Substitutions in a minibinder against adenosylcobinamide kinase

The target is bacterial adenosylcobinamide kinase: MAKMIFVTGGARSGKSRYAQQLAEQQPGDLLYIAPAQIQDEEMAARVELHRESRGERWQLLEEPLWLVDRLPDAVTGKGALLLDCVTLWLANLSFHFAEKPGPVLAEVDRLIELAWQLEEPLYLVSNELGGGIVPENRLARKFRDLAGIVNQRLAAASDEAWLMVAGLPVRLK

The starting binder is: NDRDADEVLFLVGEAMALMRALYRIAEKISEEDDEDSEDDEEILEEFVREFRKLRRKLIRELEDLQQ

In silico complex, binder last:
């Protein structure tokens, strides 16, 4: 049984829906990991709308940074985990570590190790940020490069990797 | 799309630049007492509000990108 499943693609390619569909093939309750934390009424309304659309099988973990510390307890009673998305998690970590890549990469490596120790599969949604115009902002370029490195590590560590193109899944491994 | 990914990168860059300014102001406040620490705290609070706005925009843009 696959332990890590990486799903990537461009804008409006169907990444989140496909990853959710894959996770829903697992039995029991499902854990949606959102790297966002509710901070105002508008965000709370969006979170509730998304919660309703996902259905009753999906339970929510809101954790912007310390996923690896929270997951061992949060996975109890779940059949699968979905992180949507890696890109936001990396942004949060980069903000926290003042754009130093070392600590960010260390947390990614810890997530990979944890995923291999857990019995429950982990579905990862991420974005391809490198196909467009090179950003003028130096910090944006650093983040783009870091996100690329992380996507490579996650894809390499995953048992399955999918590229979504126009709603169609293309298996990469 | 390239446009949506470019917007994510722009928002991240803007948010990081603002975080650098926040660290600078916070460091100034932690130095020896000055008579304007209340003003500096107001500036810090404004920068925190602006950072939260950028993060909210980033979250929304990533949600659109995920669709």

All structures and binding changes described here are computational predictions, not experimental observations.

Per the model, p.Leu62Tyr, in the binder's second helix, probably impairs recognition of the target. Leu62 sits against target Cys85, Thr87 and Leu88, while the tyrosine variant cannot be placed reliably. A larger ring with a polar tip may fit this mostly nonpolar patch poorly. The starting binder remains the parent, the design on which the next variant is built.

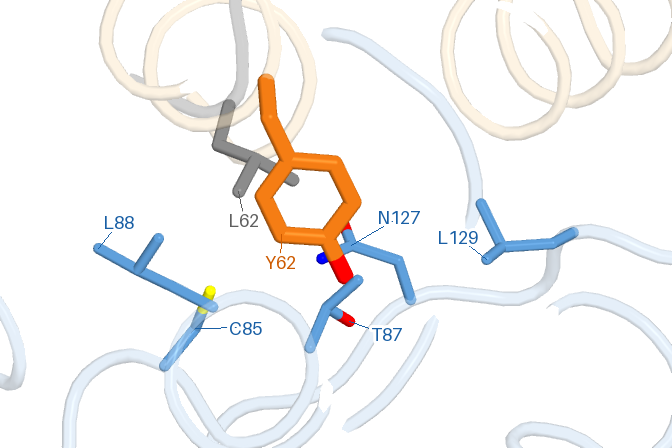
p.Leu62Tyr overlaid on the parent's pose near target Cys85, Thr87 and Leu88, with the old side chain gray, the new one orange and target residues blue. Only one of the repeated predictions is pictured each time, with dashes for its possible hydrogen bonds; the description keeps to bonds found in a majority of the models.

The prediction for p.Asp2His, in the binder's N-terminal loop, places it level with the parent. Asp2 touches target Gly132. Histidine keeps that contact and also reaches target Gly131, hydrogen bonding to its backbone. The extra bond brings no evident benefit, and Asp2 stays.

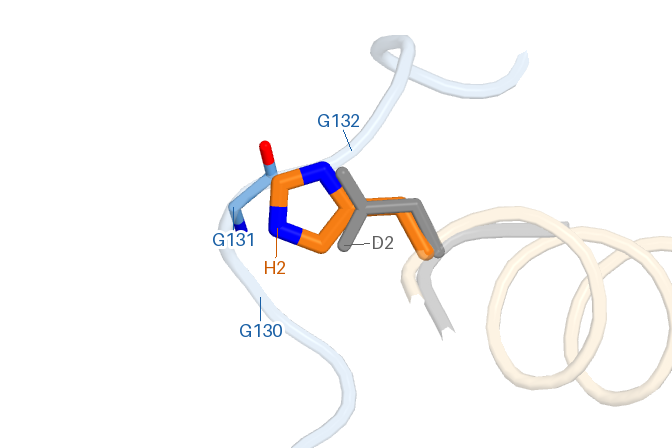
p.Asp2His beside target Gly130, Gly131 and Gly132.

Together, p.Arg20Glu, p.Phe51Tyr and p.Asp64His are computed to be worse than the parent. Binder Arg20, in the first helix, forms a salt bridge with target Glu99. In the second helix, Phe51 rests on target Phe95 and Asp64 grazes target Arg12. The variant has no dependable pose. Repulsion between the new glutamate and Glu99 is plausible, but no substitution is tested alone, and all three are dropped.

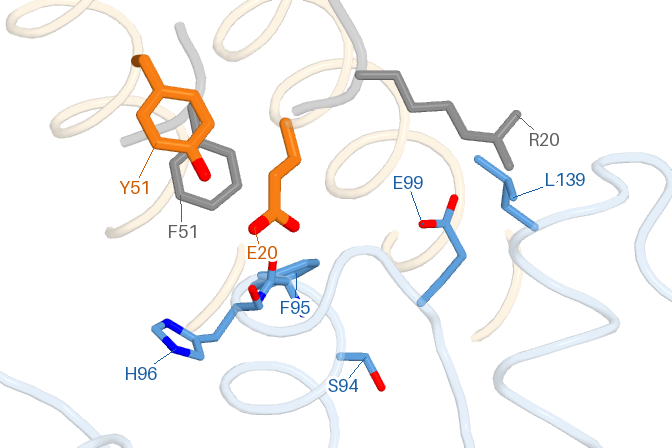
p.Arg20Glu and p.Phe51Tyr overlaid on the parent's pose near target Phe95, Glu99 and Leu139.

By the model's reckoning, p.Ala15Trp makes a weaker binder than the parent. Ala15, in the first helix, sets its methyl group against target Phe95. The tryptophan's placement is uncertain, but there may simply be too little room for an indole. Alanine is retained.

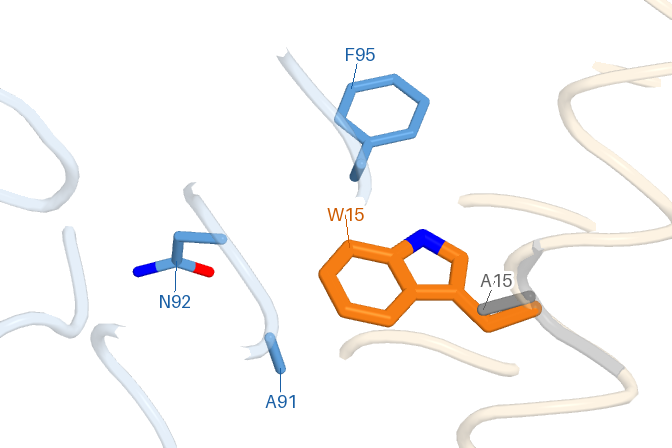
p.Ala15Trp with target Ala91, Asn92 and Phe95.

The model suggests that p.Arg55Glu, in the second helix, impairs recognition. Arg55 only brushes target Gln39 and Asn92, so there is little direct contact to lose. With no trustworthy pose for the glutamate variant, the contacts do not explain the decline. The parent is unchanged.

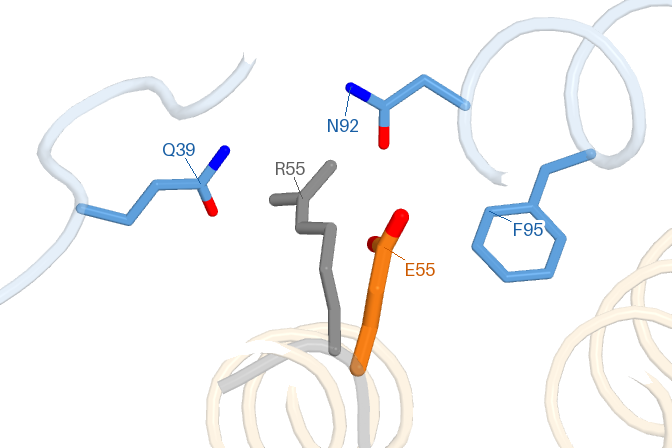
p.Arg55Glu overlaid on the parent's pose near target Gln39, Asn92 and Phe95.

Modelling places p.Arg52Trp about level with the parent. Arg52, a turn earlier in the same helix, has only marginal contact with target Gln39. Where the tryptophan would settle is unclear, so there is no evidence that its large ring finds a partner. Arg52 stays.

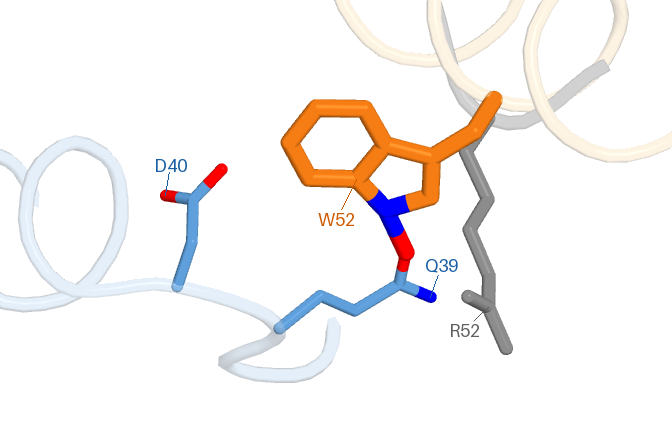
p.Arg52Trp beside target Gln39 and Asp40.

Compared with the parent, p.Glu14Met is predicted to be worse. Glu14, in the first helix, just reaches target Asn137, and the methionine variant yields no reliable arrangement. So light a contact does not account for the loss, and the substitution is discarded.

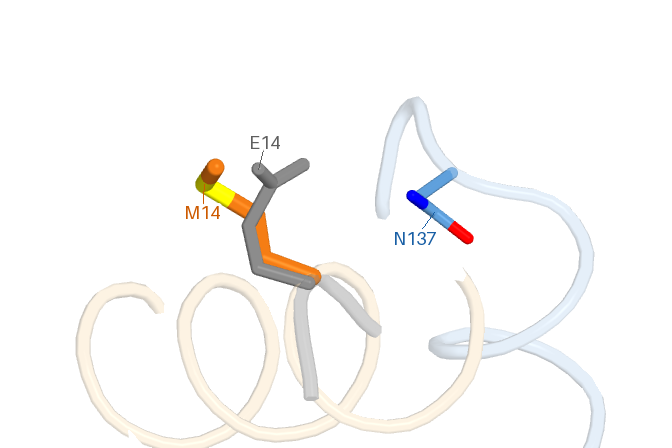
p.Glu14Met beside target Asn137.

By the model's reckoning, p.Arg55Tyr makes a far stronger binder than the parent. Where arginine skimmed the surface, tyrosine packs against target Gln37, Met43, Leu88, Asn92 and Phe95, and hydrogen bonds to Asn92 and the backbone of Gln37. Elsewhere, binder Gln66 gains contact with target Lys15, while binder Ile59 loses target Met43. The site seems to suit a ring that covers nonpolar surface and offers a hydroxyl to polar neighbours, a combination that neither arginine nor glutamate supplies. This variant becomes the parent.

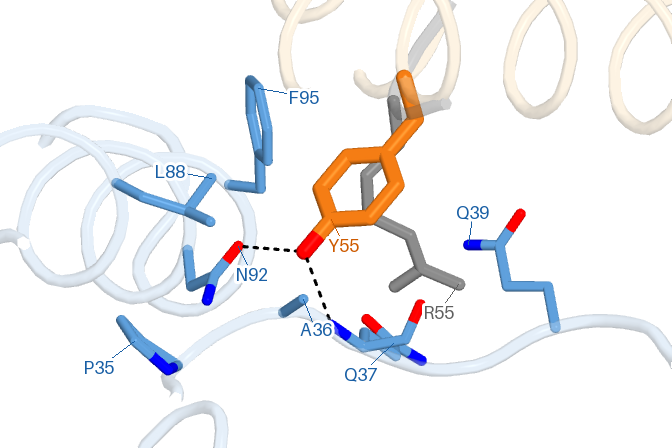
p.Arg55Tyr among target Gln37, Gln39, Leu88, Asn92 and Phe95.

Per the model, p.Gly13Leu probably impairs recognition severely. Gly13, in the first helix, lightly touches target Asn137, Leu139 and Ala140. The leucine variant cannot be positioned with confidence. The helix may pass so close to the target here that a bulky side chain would push it away. Glycine is kept.

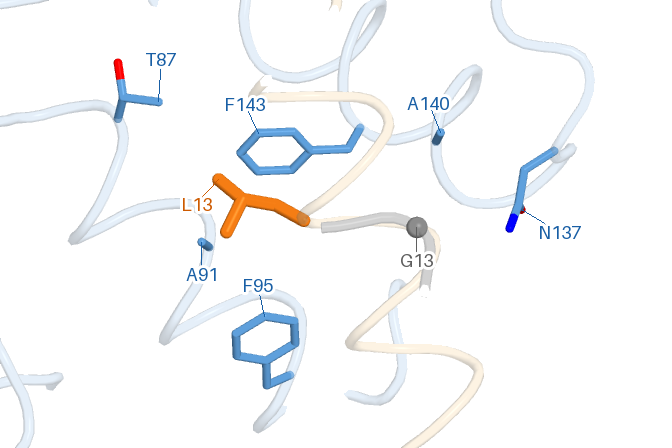
p.Gly13Leu overlaid on the parent's pose near target Asn137, Ala140 and Phe143.

The prediction for p.Asp6Met, p.Val8Ile and p.Glu14Asp, all in the first helix, puts the combination below the parent. Met6 trades aspartate's hydrogen bond to the backbone of target Ile133 for packing against Ile133 and Pro135. Ile8 meets target Leu129 more fully than valine did, and Asp14 stays marginal to target Asn137. Contacts also shift along the binder's second helix. The lost hydrogen bond might outweigh the added packing, but the effects cannot be separated, and none of the three is kept.

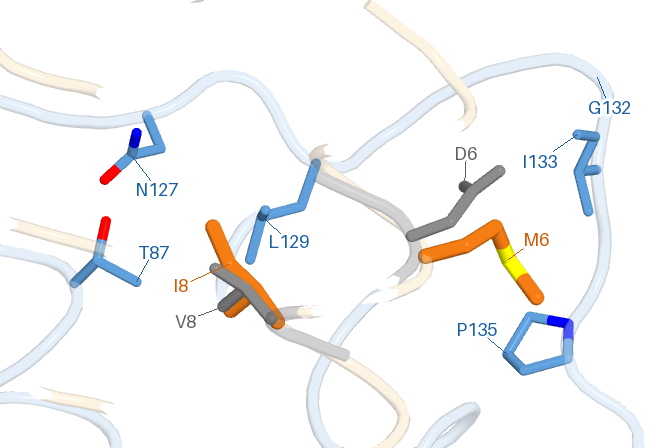
p.Asp6Met and p.Val8Ile with target Leu129, Ile133 and Pro135.

Against the parent, p.Gln66Asn is computed to be better. At the end of the second helix, Gln66 contacts target Lys15 and Cys85 and shares a backbone hydrogen bond with target Ser16. Asparagine exchanges Cys85 for target Val125, bonds further with Ser16 and adds a hydrogen bond to target Asn127. Binder Gln67 gains a backbone bond to target Ser13, although Tyr55 loses target Met43. The shorter amide probably lets the binder's tail settle more neatly into this polar site. It is carried forward.

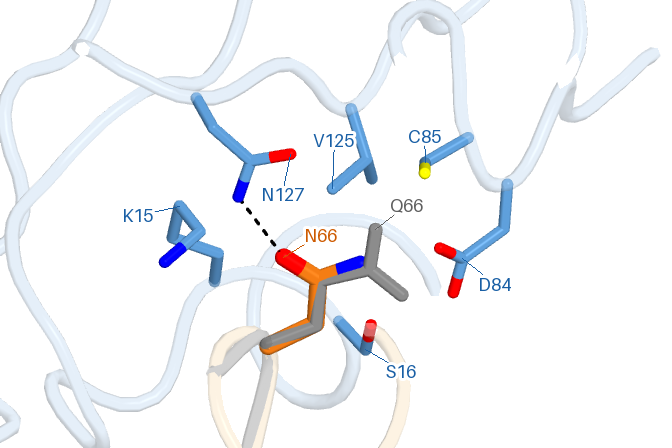
p.Gln66Asn among target Lys15, Ser16, Cys85, Val125 and Asn127.

The p.Val12Ser variant is expected to bind far more weakly than the parent. Val12, in the first helix, lies against target Phe143, and the serine variant has no well-defined pose. A small polar side chain presumably cannot replace valine's hydrophobic contact with the ring. Val12 remains.

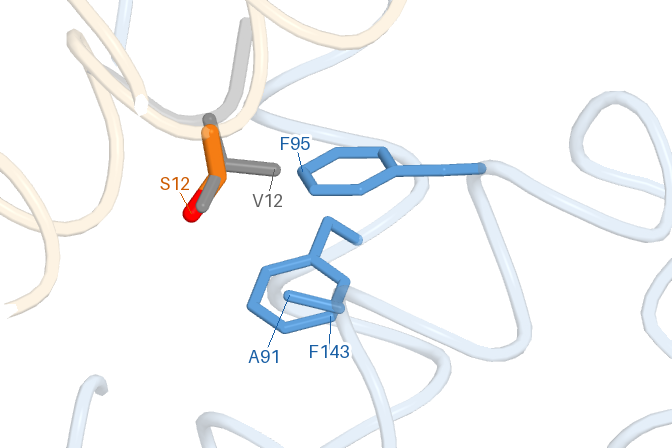
p.Val12Ser with target Ala91, Phe95 and Phe143.

According to the model, p.Ala15Val probably impairs recognition. Valine still touches target Phe95, and a few contacts appear elsewhere, but binder Phe51 loses Phe95 and binder Gln67 loses its bond to target Ser13. Taken with the tryptophan result, this suggests that extra bulk at position 15 disturbs the packing around Phe95. Alanine stays.

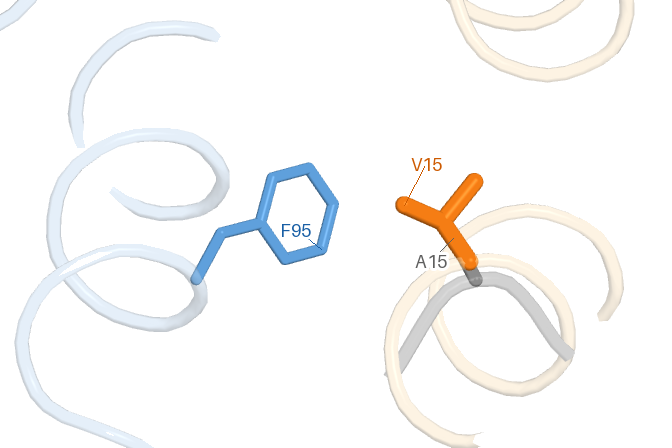
p.Ala15Val beside target Phe95.

Modelling p.Asn1Ser, p.Met16Leu and p.Arg60Glu together places the variant above the parent. Binder position 1 has no lasting target contact before or after. In the first helix, Leu16 keeps methionine's contacts with target Phe95, Glu99 and Leu139 and adds Ser94. In the second, Glu60 forms a salt bridge with target Arg46, where Arg60 had put two positive charges together. That reversal is an attractive explanation, though it is not isolated. All three enter the parent.

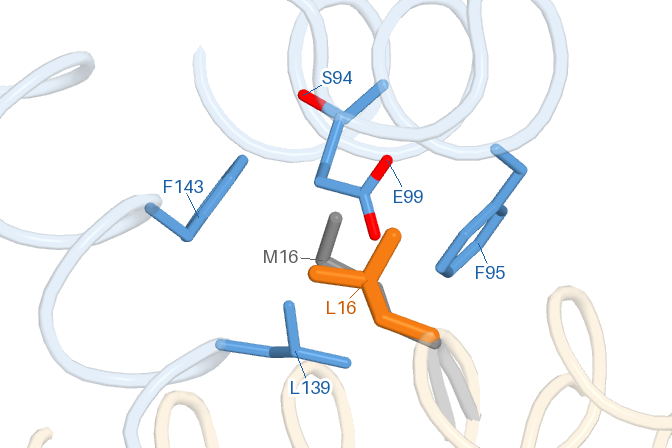
p.Met16Leu with target Ser94, Phe95, Glu99 and Leu139.

Relative to this parent, p.Leu62His is predicted to be far worse. Histidine retains contact with target Cys85 and Leu88 but loses Thr87. Binder Tyr55 also loses target Leu88, and Asn66 exchanges target Lys15 for Cys85. As with tyrosine, a polar ring appears to be a poor replacement for an aliphatic side chain here. Leu62 is kept.

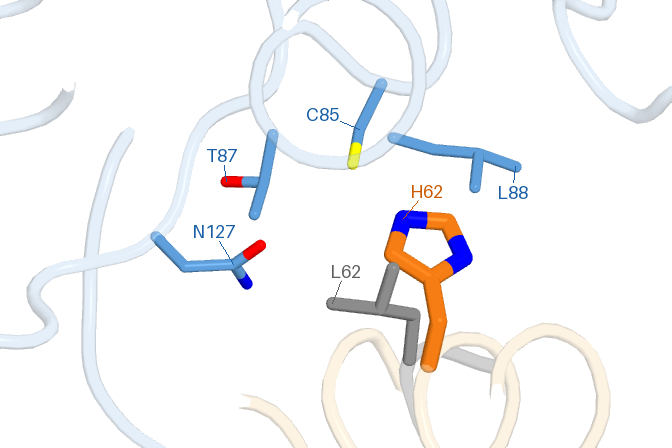
p.Leu62His with target Cys85, Thr87 and Leu88.

By the model's reckoning, the variant carrying p.Arg20Gln, p.Glu60Trp and p.Glu63Ser is a much weaker binder than the parent. Gln20 reduces the salt bridge with target Glu99 to a hydrogen bond and packing. Binder Glu60 and Glu63 both paired with target Arg46, whereas Trp60 merely leans on it and Ser63 makes no steady contact. Losing these charge pairs together is the likely cause, though each one's share is unknown. The parent stands.

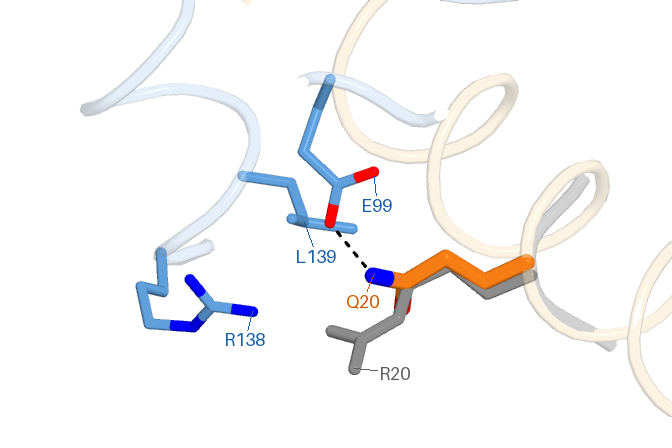
p.Arg20Gln near target Glu99, Arg138 and Leu139.

Per the model, p.Val12Ile probably leaves recognition intact. Isoleucine keeps target Phe143 and adds Ala91, while among other shifts binder Leu9 gains target Ala140 and loses Leu129. Set beside the serine result, this suggests that hydrophobic character matters more here than one extra carbon. Valine is retained.

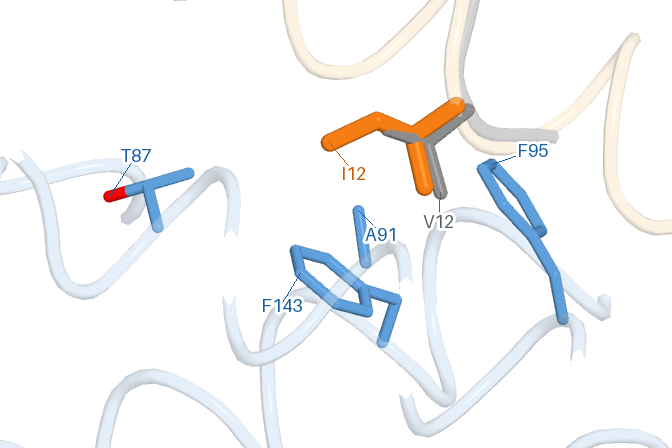
p.Val12Ile with target Ala91, Phe95 and Phe143.

The prediction for p.Asp64Leu, late in the second helix, places it level with the parent. Asp64 now forms a salt bridge with target Arg12, which leucine hardly reaches, and binder Arg20 loses contact with target Leu139 in the variant. The bridge may contribute little, as is common when water competes for the charges. Asp64 stays.

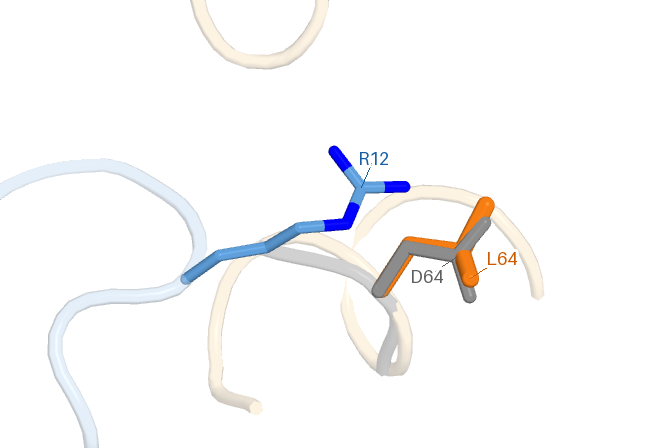
p.Asp64Leu beside target Arg12.

The best design overall carries p.Asn1Ser, p.Met16Leu, p.Arg55Tyr, p.Arg60Glu and p.Gln66Asn. It has a confidently modelled interface and is predicted to bind far better than the starting binder.

Its sequence is: SDRDADEVLFLVGEALALMRALYRIAEKISEEDDEDSEDDEEILEEFVREFRKLYRKLIEELEDLNQ

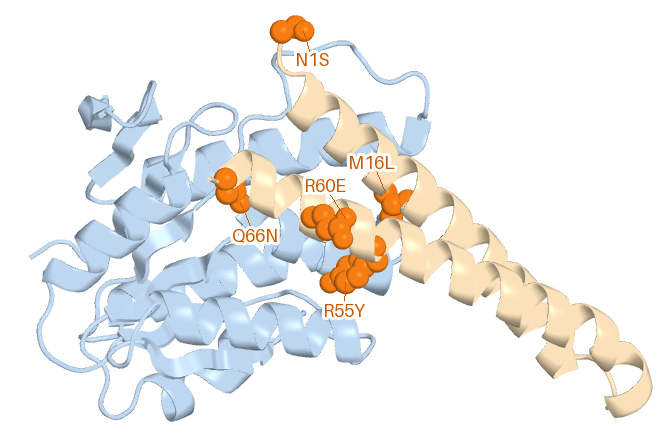
The final complex, with the target pale blue, the binder pale orange and side chains that differ from the start as orange spheres.

For this target, the predictions favor a closely fitted hydrophobic centre. That means tyrosine at binder position 55, packing on target Leu88 and Phe95 while hydrogen bonding to Gln37 and Asn92. It also means leucine at 62 against target Cys85, Thr87 and Leu88, and valine or isoleucine at 12 against target Phe143. Binder positions 13 and 15 do best left small, as glycine and alanine.

Around that centre, they favor asparagine at binder position 66, bonding to target Ser16 and Asn127. On the less direct evidence of combined substitutions, they also favor glutamates at 60 and 63 facing target Arg46, arginine at 20 facing target Glu99, leucine at 16 and aspartate at 6. They argue against added bulk at 13 or 15, a small polar residue at 12, polar rings at 62, glutamate at 55, methionine at 14, and removing the charge pairs with Arg46 and Glu99 together. The single substitutions tried at binder positions 2, 52 and 64 make little predicted difference.